# Fitting a nanobody to a bacterial phosphatidylinositol kinase

The surface this nanobody covers combines a proline-rich, aromatic tail with hydrophobic strands and loops that carry both acidic and basic side chains. It belongs to a phosphatidylinositol kinase, or possibly one domain of it, from the Terrabacteria group. No assay is involved: every structure and outcome here is computed.

Target sequence: MATYVRGQMVTDDNAAELIAALTYGDLKVTGRLVDASNATLFGEISVGEEVFNCIYKPVTGERPLWDFPDGTLANREFAAYLISEELGISCVPPTVLRDGPFGYGMVQLWIDIDEAIDLAELYRRDLLELRKIALFDAVINNTDRKIGHLLPISEEEIYGCDHGVTFHVDDKLRTVLWQWESEPLTASEKESLTALSLSLSGEVGERLTSLITADEIHALKLRVSRLINEGIFPSPSPDWPAVPWPPF

Starting nanobody: QVQLQESGGGLVQPGGSLTLSCAASGYTSSIWSMGWFRQAPGKENEGVAAIVVKSGLTTYADSVKGRFTISRDNAKDTVYLRMNSLKPEDTAIYYCASSVKKYGYSRDYEYWGQGTQVTVSS

Backbone model:
Amino acid sequence: MATYVRGQMVTDDNAAELIAALTYGDLKVTGRLVDASNATLFGEISVGEEVFNCIYKPVTGERPLWDFPDGTLANREFAAYLISEELGISCVPPTVLRDGPFGYGMVQLWIDIDEAIDLAELYRRDLLELRKIALFDAVINNTDRKIGHLLPISEEEIYGCDHGVTFHVDDKLRTVLWQWESEPLTASEKESLTALSLSLSGEVGERLTSLITADEIHALKLRVSRLINEGIFPSPSPDWPAVPWPPF
Amino acid sequence: QVQLQESGGGLVQPGGSLTLSCAASGYTSSIWSMGWFRQAPGKENEGVAAIVVKSGLTTYADSVKGRFTISRDNAKDTVYLRMNSLKPEDTAIYYCASSVKKYGYSRDYEYWGQGTQVTVSS
Repeated sequence: MATYVRGQMVTDDNAAELIAALTYGDLKVTGRLVDASNATLFGEISVGEEVFNCIYKPVTGERPLWDFPDGTLANREFAAYLISEELGISCVPPTVLRDGPFGYGMVQLWIDIDEAIDLAELYRRDLLELRKIALFDAVINNTDRKIGHLLPISEEEIYGCDHGVTFHVDDKLRTVLWQWESEPLTASEKESLTALSLSLSGEVGERLTSLITADEIHALKLRVSRLINEGIFPSPSPDWPAVPWPPF
Repeated sequence: QVQLQESGGGLVQPGGSLTLSCAASGYTSSIWSMGWFRQAPGKENEGVAAIVVKSGLTTYADSVKGRFTISRDNAKDTVYLRMNSLKPEDTAIYYCASSVKKYGYSRDYEYWGQGTQVTVSS
């Protein structure tokens, strides 16, 4: 009897199992979500009798962007996942790169959100999970953190999604999450950034060489160093649109 | 798979009012948000107002706040843009657009109407 498993809570105990399932399981496309930017497909990953819902973004479905190299958005999604894990924030659902029915691409665990949560009220609140995402976005230089890219399971567990337009060498942070602008980083946040800085000179930096450009890795290292040295959250640029339009 | 039909454009004197309508048809259950964009001669396309169809959350361009109101009638799959206190700089082609639900909530406007002209002139 096949077990259908809708997206599930990710824990330290099951994360490696989920990554293995996403990587090696049998991927079947079950639907699509069409937008003007990229093809996004709904899928199922089967491992024995277990089934996991997923999102699949094939490289062949990517549309060119004027300020990013062609064919790199799936790699950037995976790079964002690596950074989220290295920071200890774990705000990106388990993500892998693999072959699938429409070619090589990004596969990410489906998160069942609590649709009763009012995102229009939630995103403005001073919640630890949103603060973590705001720090993560500053690190990866996210250019498109909309309200709709927040995936709340509860007020205490919120994921982010759609991290393809990230890691640009020029600072282009654009987000709805500015409630901590110019606030001091906590000691714990500085420790996490320091640990990331070290890993960027080691194993994580080596993994990134196949995902983003050398210049982008260098810019990432500088951005992390600046966050540590300044010790505060970024503030919006007066010369740059700091919030996506529409924000939702 | 979503079609958008605008109506309500026309010529109006400064200080006047118009209401634009955008009726959606096709696979409308996929719609996350609908919005109005405009393009004036010699200018780039700009967002004017948008609404999340399920929640009713709205946003406006600074240039139209307090003068324009976006609203919805989900039973008819229609959004409206009520434009009051119109100025000559509001003269533009107004386009309705919709974004579709993707992985929770959508982010890009994929479907566009044909546009309707609004001219504010004495």

Residues are numbered sequentially along each chain, without an antibody numbering scheme. All mutations are in the binder, and each design is built from and compared with the running best, initially the starting nanobody.

## 1. What happens with tyrosine in place of Arg107 and arginine in place of Tyr109?

The design comes out behind in the prediction. In the binder's CDR3 loop, Arg107 forms a salt bridge with target Asp162, and Tyr109 packs against target Pro246. The mutations remove that charge pair and put a charge where a ring meets proline. Either could matter, and the new design has no reliable pose to inspect.

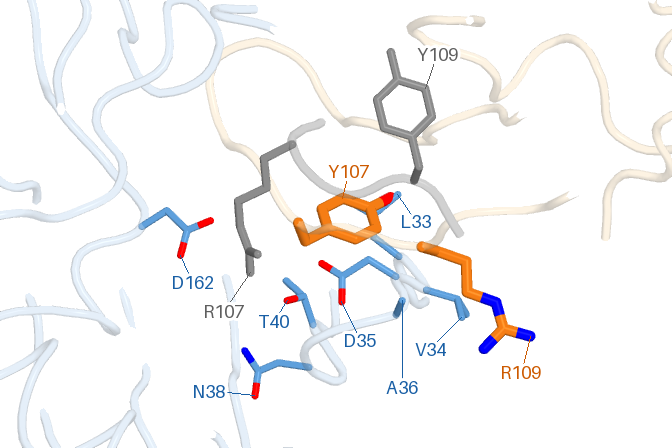
Tyrosine at 107 and arginine at 109, laid onto the earlier pose with target Asp35 and Asp162, showing old side chains in gray, new ones in orange and target residues in blue. Only one of the repeated predictions is pictured each time, with dashes for its possible hydrogen bonds; the text goes by what most predictions agree on, which may be fewer bonds.

## 2. How does serine in place of Tyr103 fare?

Computed binding goes down. This CDR3 tyrosine lies against target Ile55, Trp110 and Leu151 and hydrogen-bonds to the backbone of target Leu109. Serine keeps a hydroxyl but is probably too small to cover that hydrophobic patch, and the model finds no convincing placement.

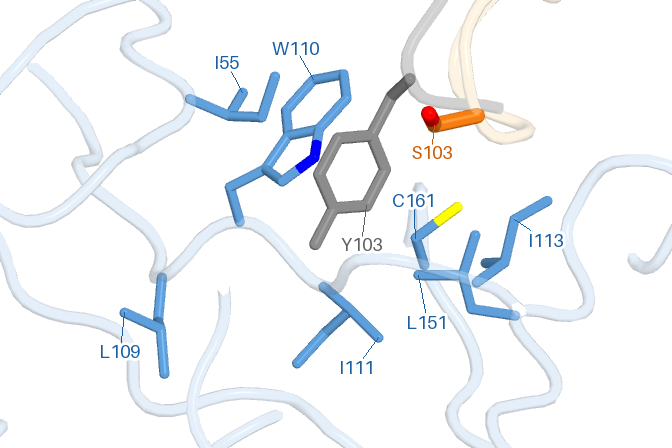
Serine in place of Tyr103, with target Ile55, Trp110 and Leu151.

## 3. What about serine in place of Ile51 and lysine in place of Tyr103?

This design is less likely to bind, by the model, and its pose is uncertain. Ile51, in CDR2, only grazes target Phe248. Lysine at 103 offers a charged, flexible chain to a patch that seems to suit a ring, though the serine may share the blame.

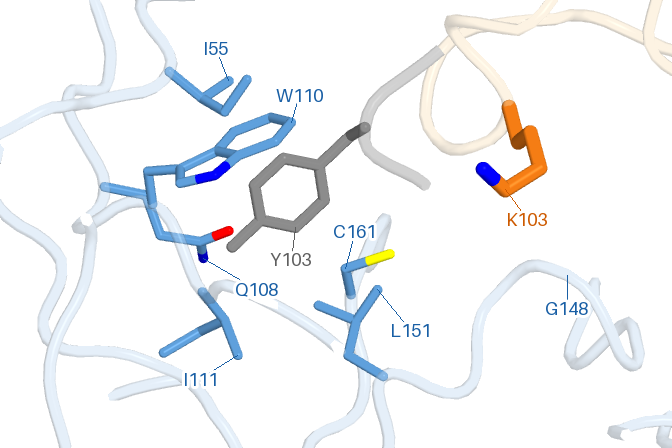
Lysine in place of Tyr103, laid onto the earlier pose with target Ile55, Trp110 and Leu151.

## 4. What follows from threonine in place of Ser33 and isoleucine in place of Tyr109?

The pair is expected to reduce affinity sharply. Ser33, in CDR1, rests on target Phe248, and Tyr109 on target Pro246. Both replacements branch close to the backbone and might fit the tail poorly, but no dependable pose emerges and their effects cannot be separated.

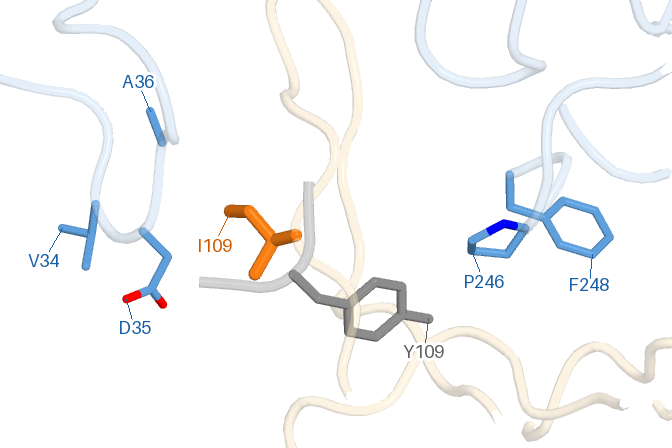
Isoleucine in place of Tyr109, with target Pro246 and Phe248.

## 5. How do leucine in place of Ile51 and phenylalanine in place of Tyr109 compare?

They come out behind in the prediction, with no settled pose. Both are conservative: position 51 stays aliphatic, and 109 loses only a hydroxyl. The earlier contacts, a light touch on target Phe248 and packing on target Pro246, do not explain the drop.

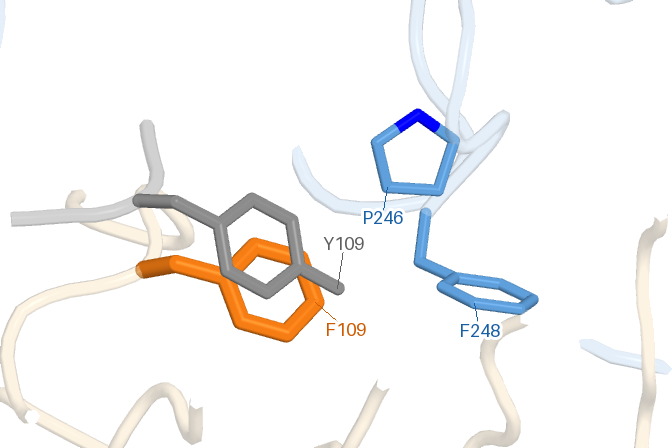
Phenylalanine in place of Tyr109, with target Pro246 and Phe248.

## 6. What happens with arginine in place of Ile51 and glycine in place of Arg107?

Computed binding goes up, and this becomes the running best. Position 51 still only brushes target Phe248, as does the new glycine. Gone are Arg107's salt bridge to target Asp162 and its backbone hydrogen bond to target Lys146, but so is its closeness to the like-charged target Lys57. Less repulsion or a more flexible CDR3 may help, although neither mutation is tested alone.

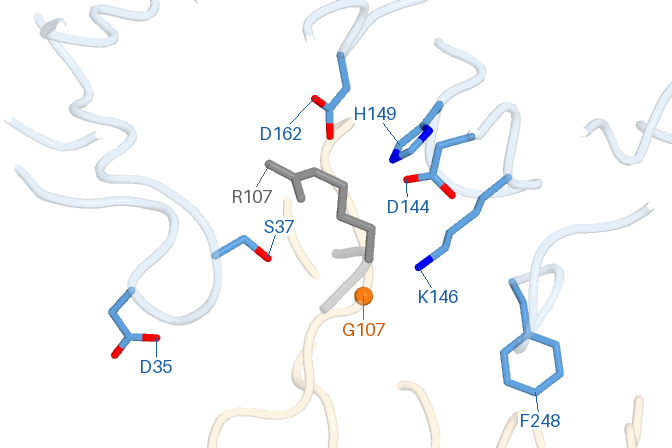
Glycine in place of Arg107, with target Lys146, Asp162 and Phe248.

## 7. What do arginine in place of Gly104 and phenylalanine in place of Tyr105 do?

The design falls behind the running best in the prediction. Where CDR3's Gly104 hardly meets the target, arginine packs on target Trp110, Leu151 and Cys161 and hydrogen-bonds to the backbones of Ile111 and Gly148. Phenylalanine moves toward target Leu33 and Thr40, giving up the tyrosine's hydrogen bond to target Gln108. That lost bond, or a charge amid hydrophobic residues, may outweigh the new contacts.

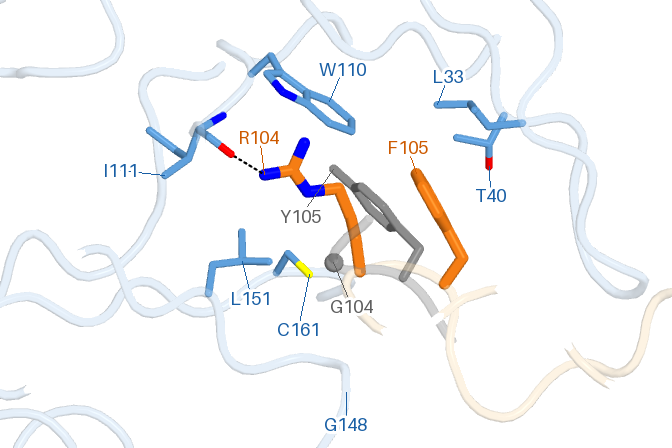
Arginine at 104 and phenylalanine at 105, with target Leu33, Trp110 and Leu151.

## 8. How does lysine in place of Gly104 fare on its own?

It is expected to reduce affinity. Lysine merely skims target Trp110, Gly148, Leu151 and Cys161, adding charge without real packing. Together with the arginine design, this suggests that the loop benefits from glycine's flexibility or that the spot disfavors a long, positive side chain.

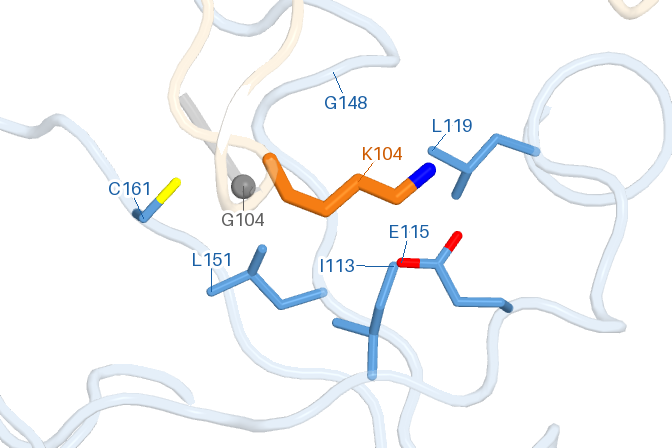
Lysine in place of Gly104, with target Gly148, Leu151 and Cys161.

## 9. What about phenylalanine in place of Leu57 and tryptophan in place of Tyr105?

By the model, this design is less likely to bind. At CDR2 position 57, phenylalanine keeps leucine's contact with target Phe248 and also reaches target Ala120, Tyr123 and Ile147. Tryptophan, however, leaves the tyrosine's place by target Ile55, Lys57, Gln108 and Cys161 to lie against Asp162. That displacement is a plausible cost, though the two mutations are judged together.

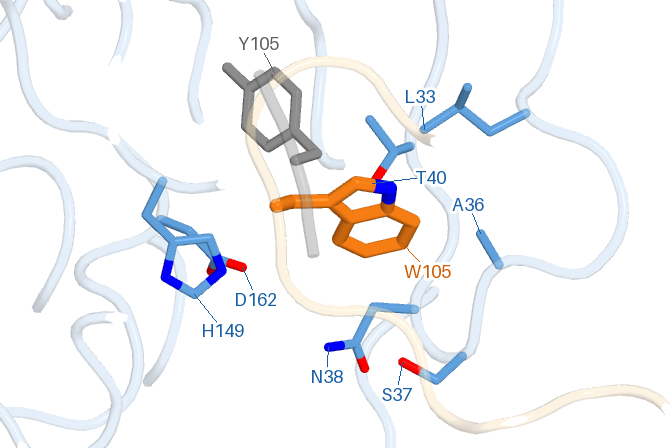
Tryptophan in place of Tyr105, with target Leu33, His149 and Asp162.

## 10. What does alanine in place of Val52 do?

It comes out ahead in the prediction and joins Arg51 and Gly107 in the running best. The smaller CDR2 side chain still packs on target Phe248, while the pose shifts. Binder Ala50 gains contact with target Pro246, binder Val100 with target Val34, and binder Tyr103 with target Cys161. Trimming the valine may let the nanobody settle more comfortably around the tail.

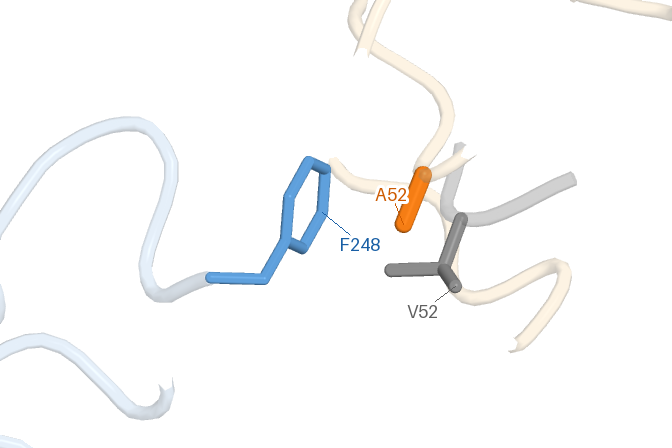
Alanine in place of Val52, with target Phe248.

## 11. What follows from histidine in place of Leu57 and aspartate in place of Tyr103?

Computed binding goes down steeply, leaving no trustworthy pose. In the running best, Leu57 packs on target Ala120 and Phe248, while Tyr103 covers target Ile55, Trp110, Leu151 and Cys161 and hydrogen-bonds to Gln108. Both mutations bring polar groups to largely nonpolar surfaces, so either or both could be responsible.

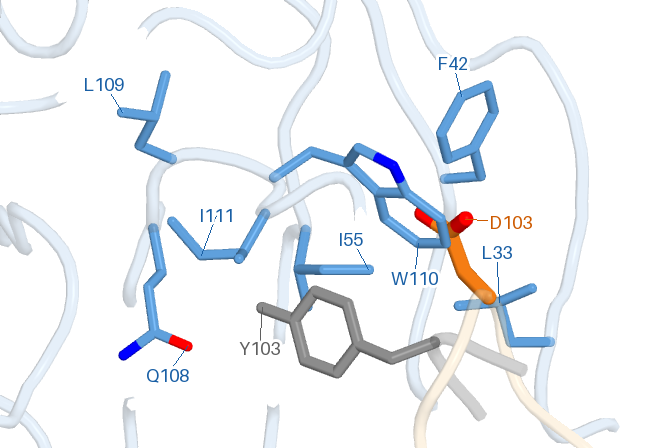
Aspartate in place of Tyr103, laid onto the earlier pose with target Ile55, Gln108 and Trp110.

## 12. How does serine in place of Leu57 compare?

The design is much less likely to bind, by the model, which cannot place it with confidence. A short, polar serine presumably cannot span target Ala120 and Phe248 as leucine does. Because this mutation is made alone, it is the clearest evidence that position 57 needs hydrophobic bulk.

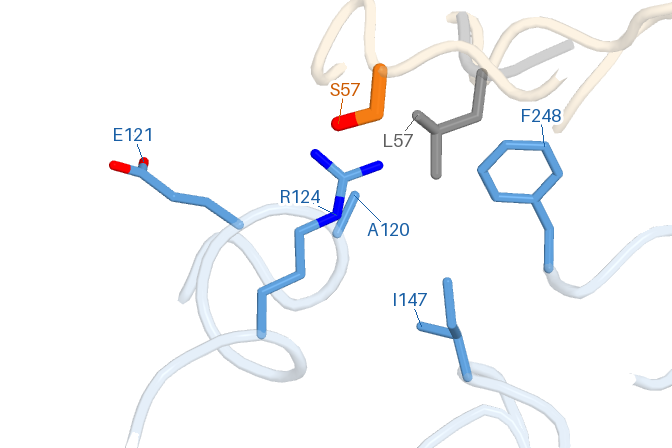
Serine in place of Leu57, with target Ala120, Ile147 and Phe248.

## 13. What happens with arginine in place of Ser106?

It lands far behind in the prediction. Ser106, in CDR3, packs on target Gly148 and hydrogen-bonds to the backbone of target Phe248. Arginine stays against Gly148 and bonds to that backbone instead, but the pose shifts: binder Tyr103 loses target Leu151 and Cys161, and binder Tyr105 loses target Ile113. The long, charged side chain appears to unseat its neighbors.

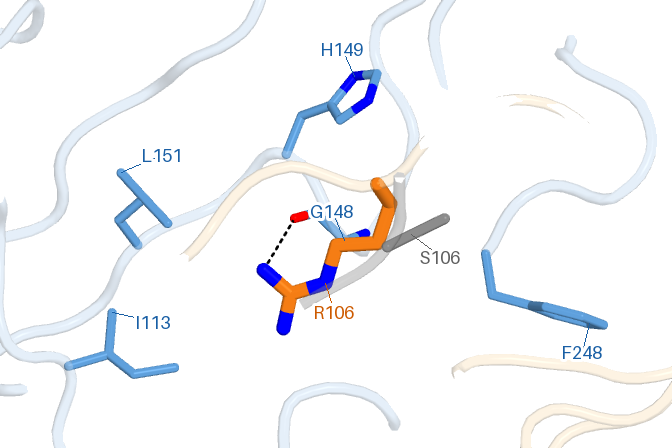
Arginine in place of Ser106, with target Gly148, Leu151 and Phe248.

## 14. What happens with valine in place of Ser106?

This mutation is expected to enhance affinity greatly, and it is carried forward. Valine packs on target Gly148 and, like arginine, gives up the bond to Phe248, so that bond seems dispensable.

As the pose shifts, binder Lys101 gains a salt bridge with target Glu115, binder Lys102 packs on target Leu33, and binder Gln1 meets target Asp35. Binder Val100 leaves target Val34, and binder Tyr103 leaves target Ile55 and Leu151, which binder Tyr105 now covers. A compact, nonpolar side chain may suit the exposed glycine and steady this loop arrangement.

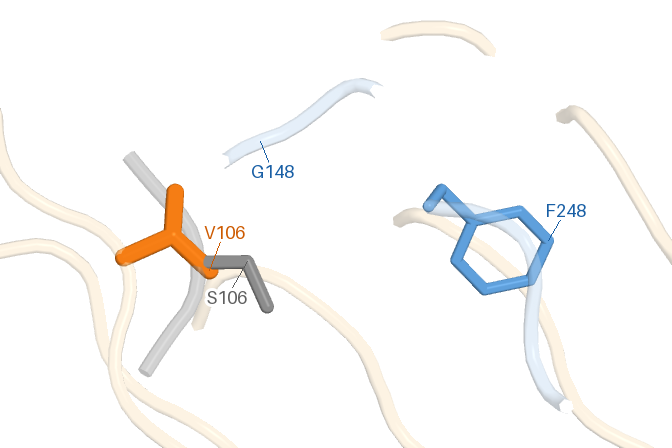
Valine in place of Ser106, with target Gly148 and Phe248.

## What this target wants from a binder

The best design overall carries Arg51, Ala52, Val106 and Gly107. It comes out far ahead of the start in the prediction, with a confidently modelled interface.

Final nanobody: QVQLQESGGGLVQPGGSLTLSCAASGYTSSIWSMGWFRQAPGKENEGVAARAVKSGLTTYADSVKGRFTISRDNAKDTVYLRMNSLKPEDTAIYYCASSVKKYGYVGDYEYWGQGTQVTVSS

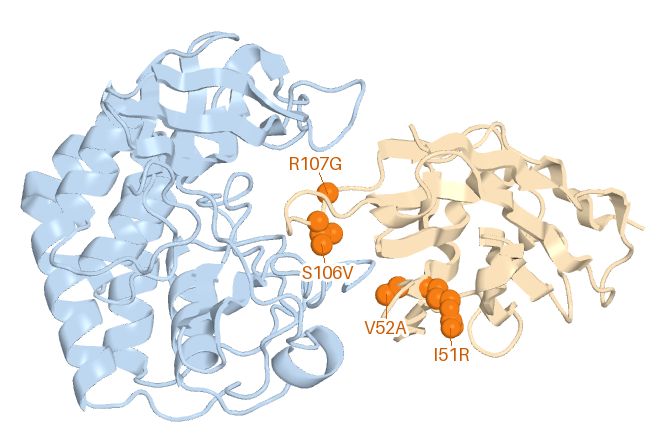
The whole final complex, with the target pale blue, the binder pale orange and side chains that differ from the start as orange spheres.

The predictions favor close, mostly nonpolar packing around the target's tail, Trp245 to Phe248. Binder Ser33, Phe37, Ala50, Thr59 and Tyr109 line it, with a small alanine at 52 and a hydrophobic leucine at 57.

In CDR3, they favor tyrosines at 103 and 105. The first ends up on target Leu33 and Phe42, the second on target Ile55, Trp110, Leu151 and Cys161. Glycine suits 104, and a compact hydrophobic residue suits 106. Glycine at 107 is supported only together with Arg51. Binder Lys101, Lys102 and Asp108 form modelled salt bridges with target Glu115, Asp35 and Arg63, respectively, though none is probed by mutation.

The predictions argue against serine at 57 or 103 and long, positive side chains at 104 or 106. More tentatively, since the evidence comes from paired mutations, they discourage charge at 103 and replacing Tyr105 or Tyr109.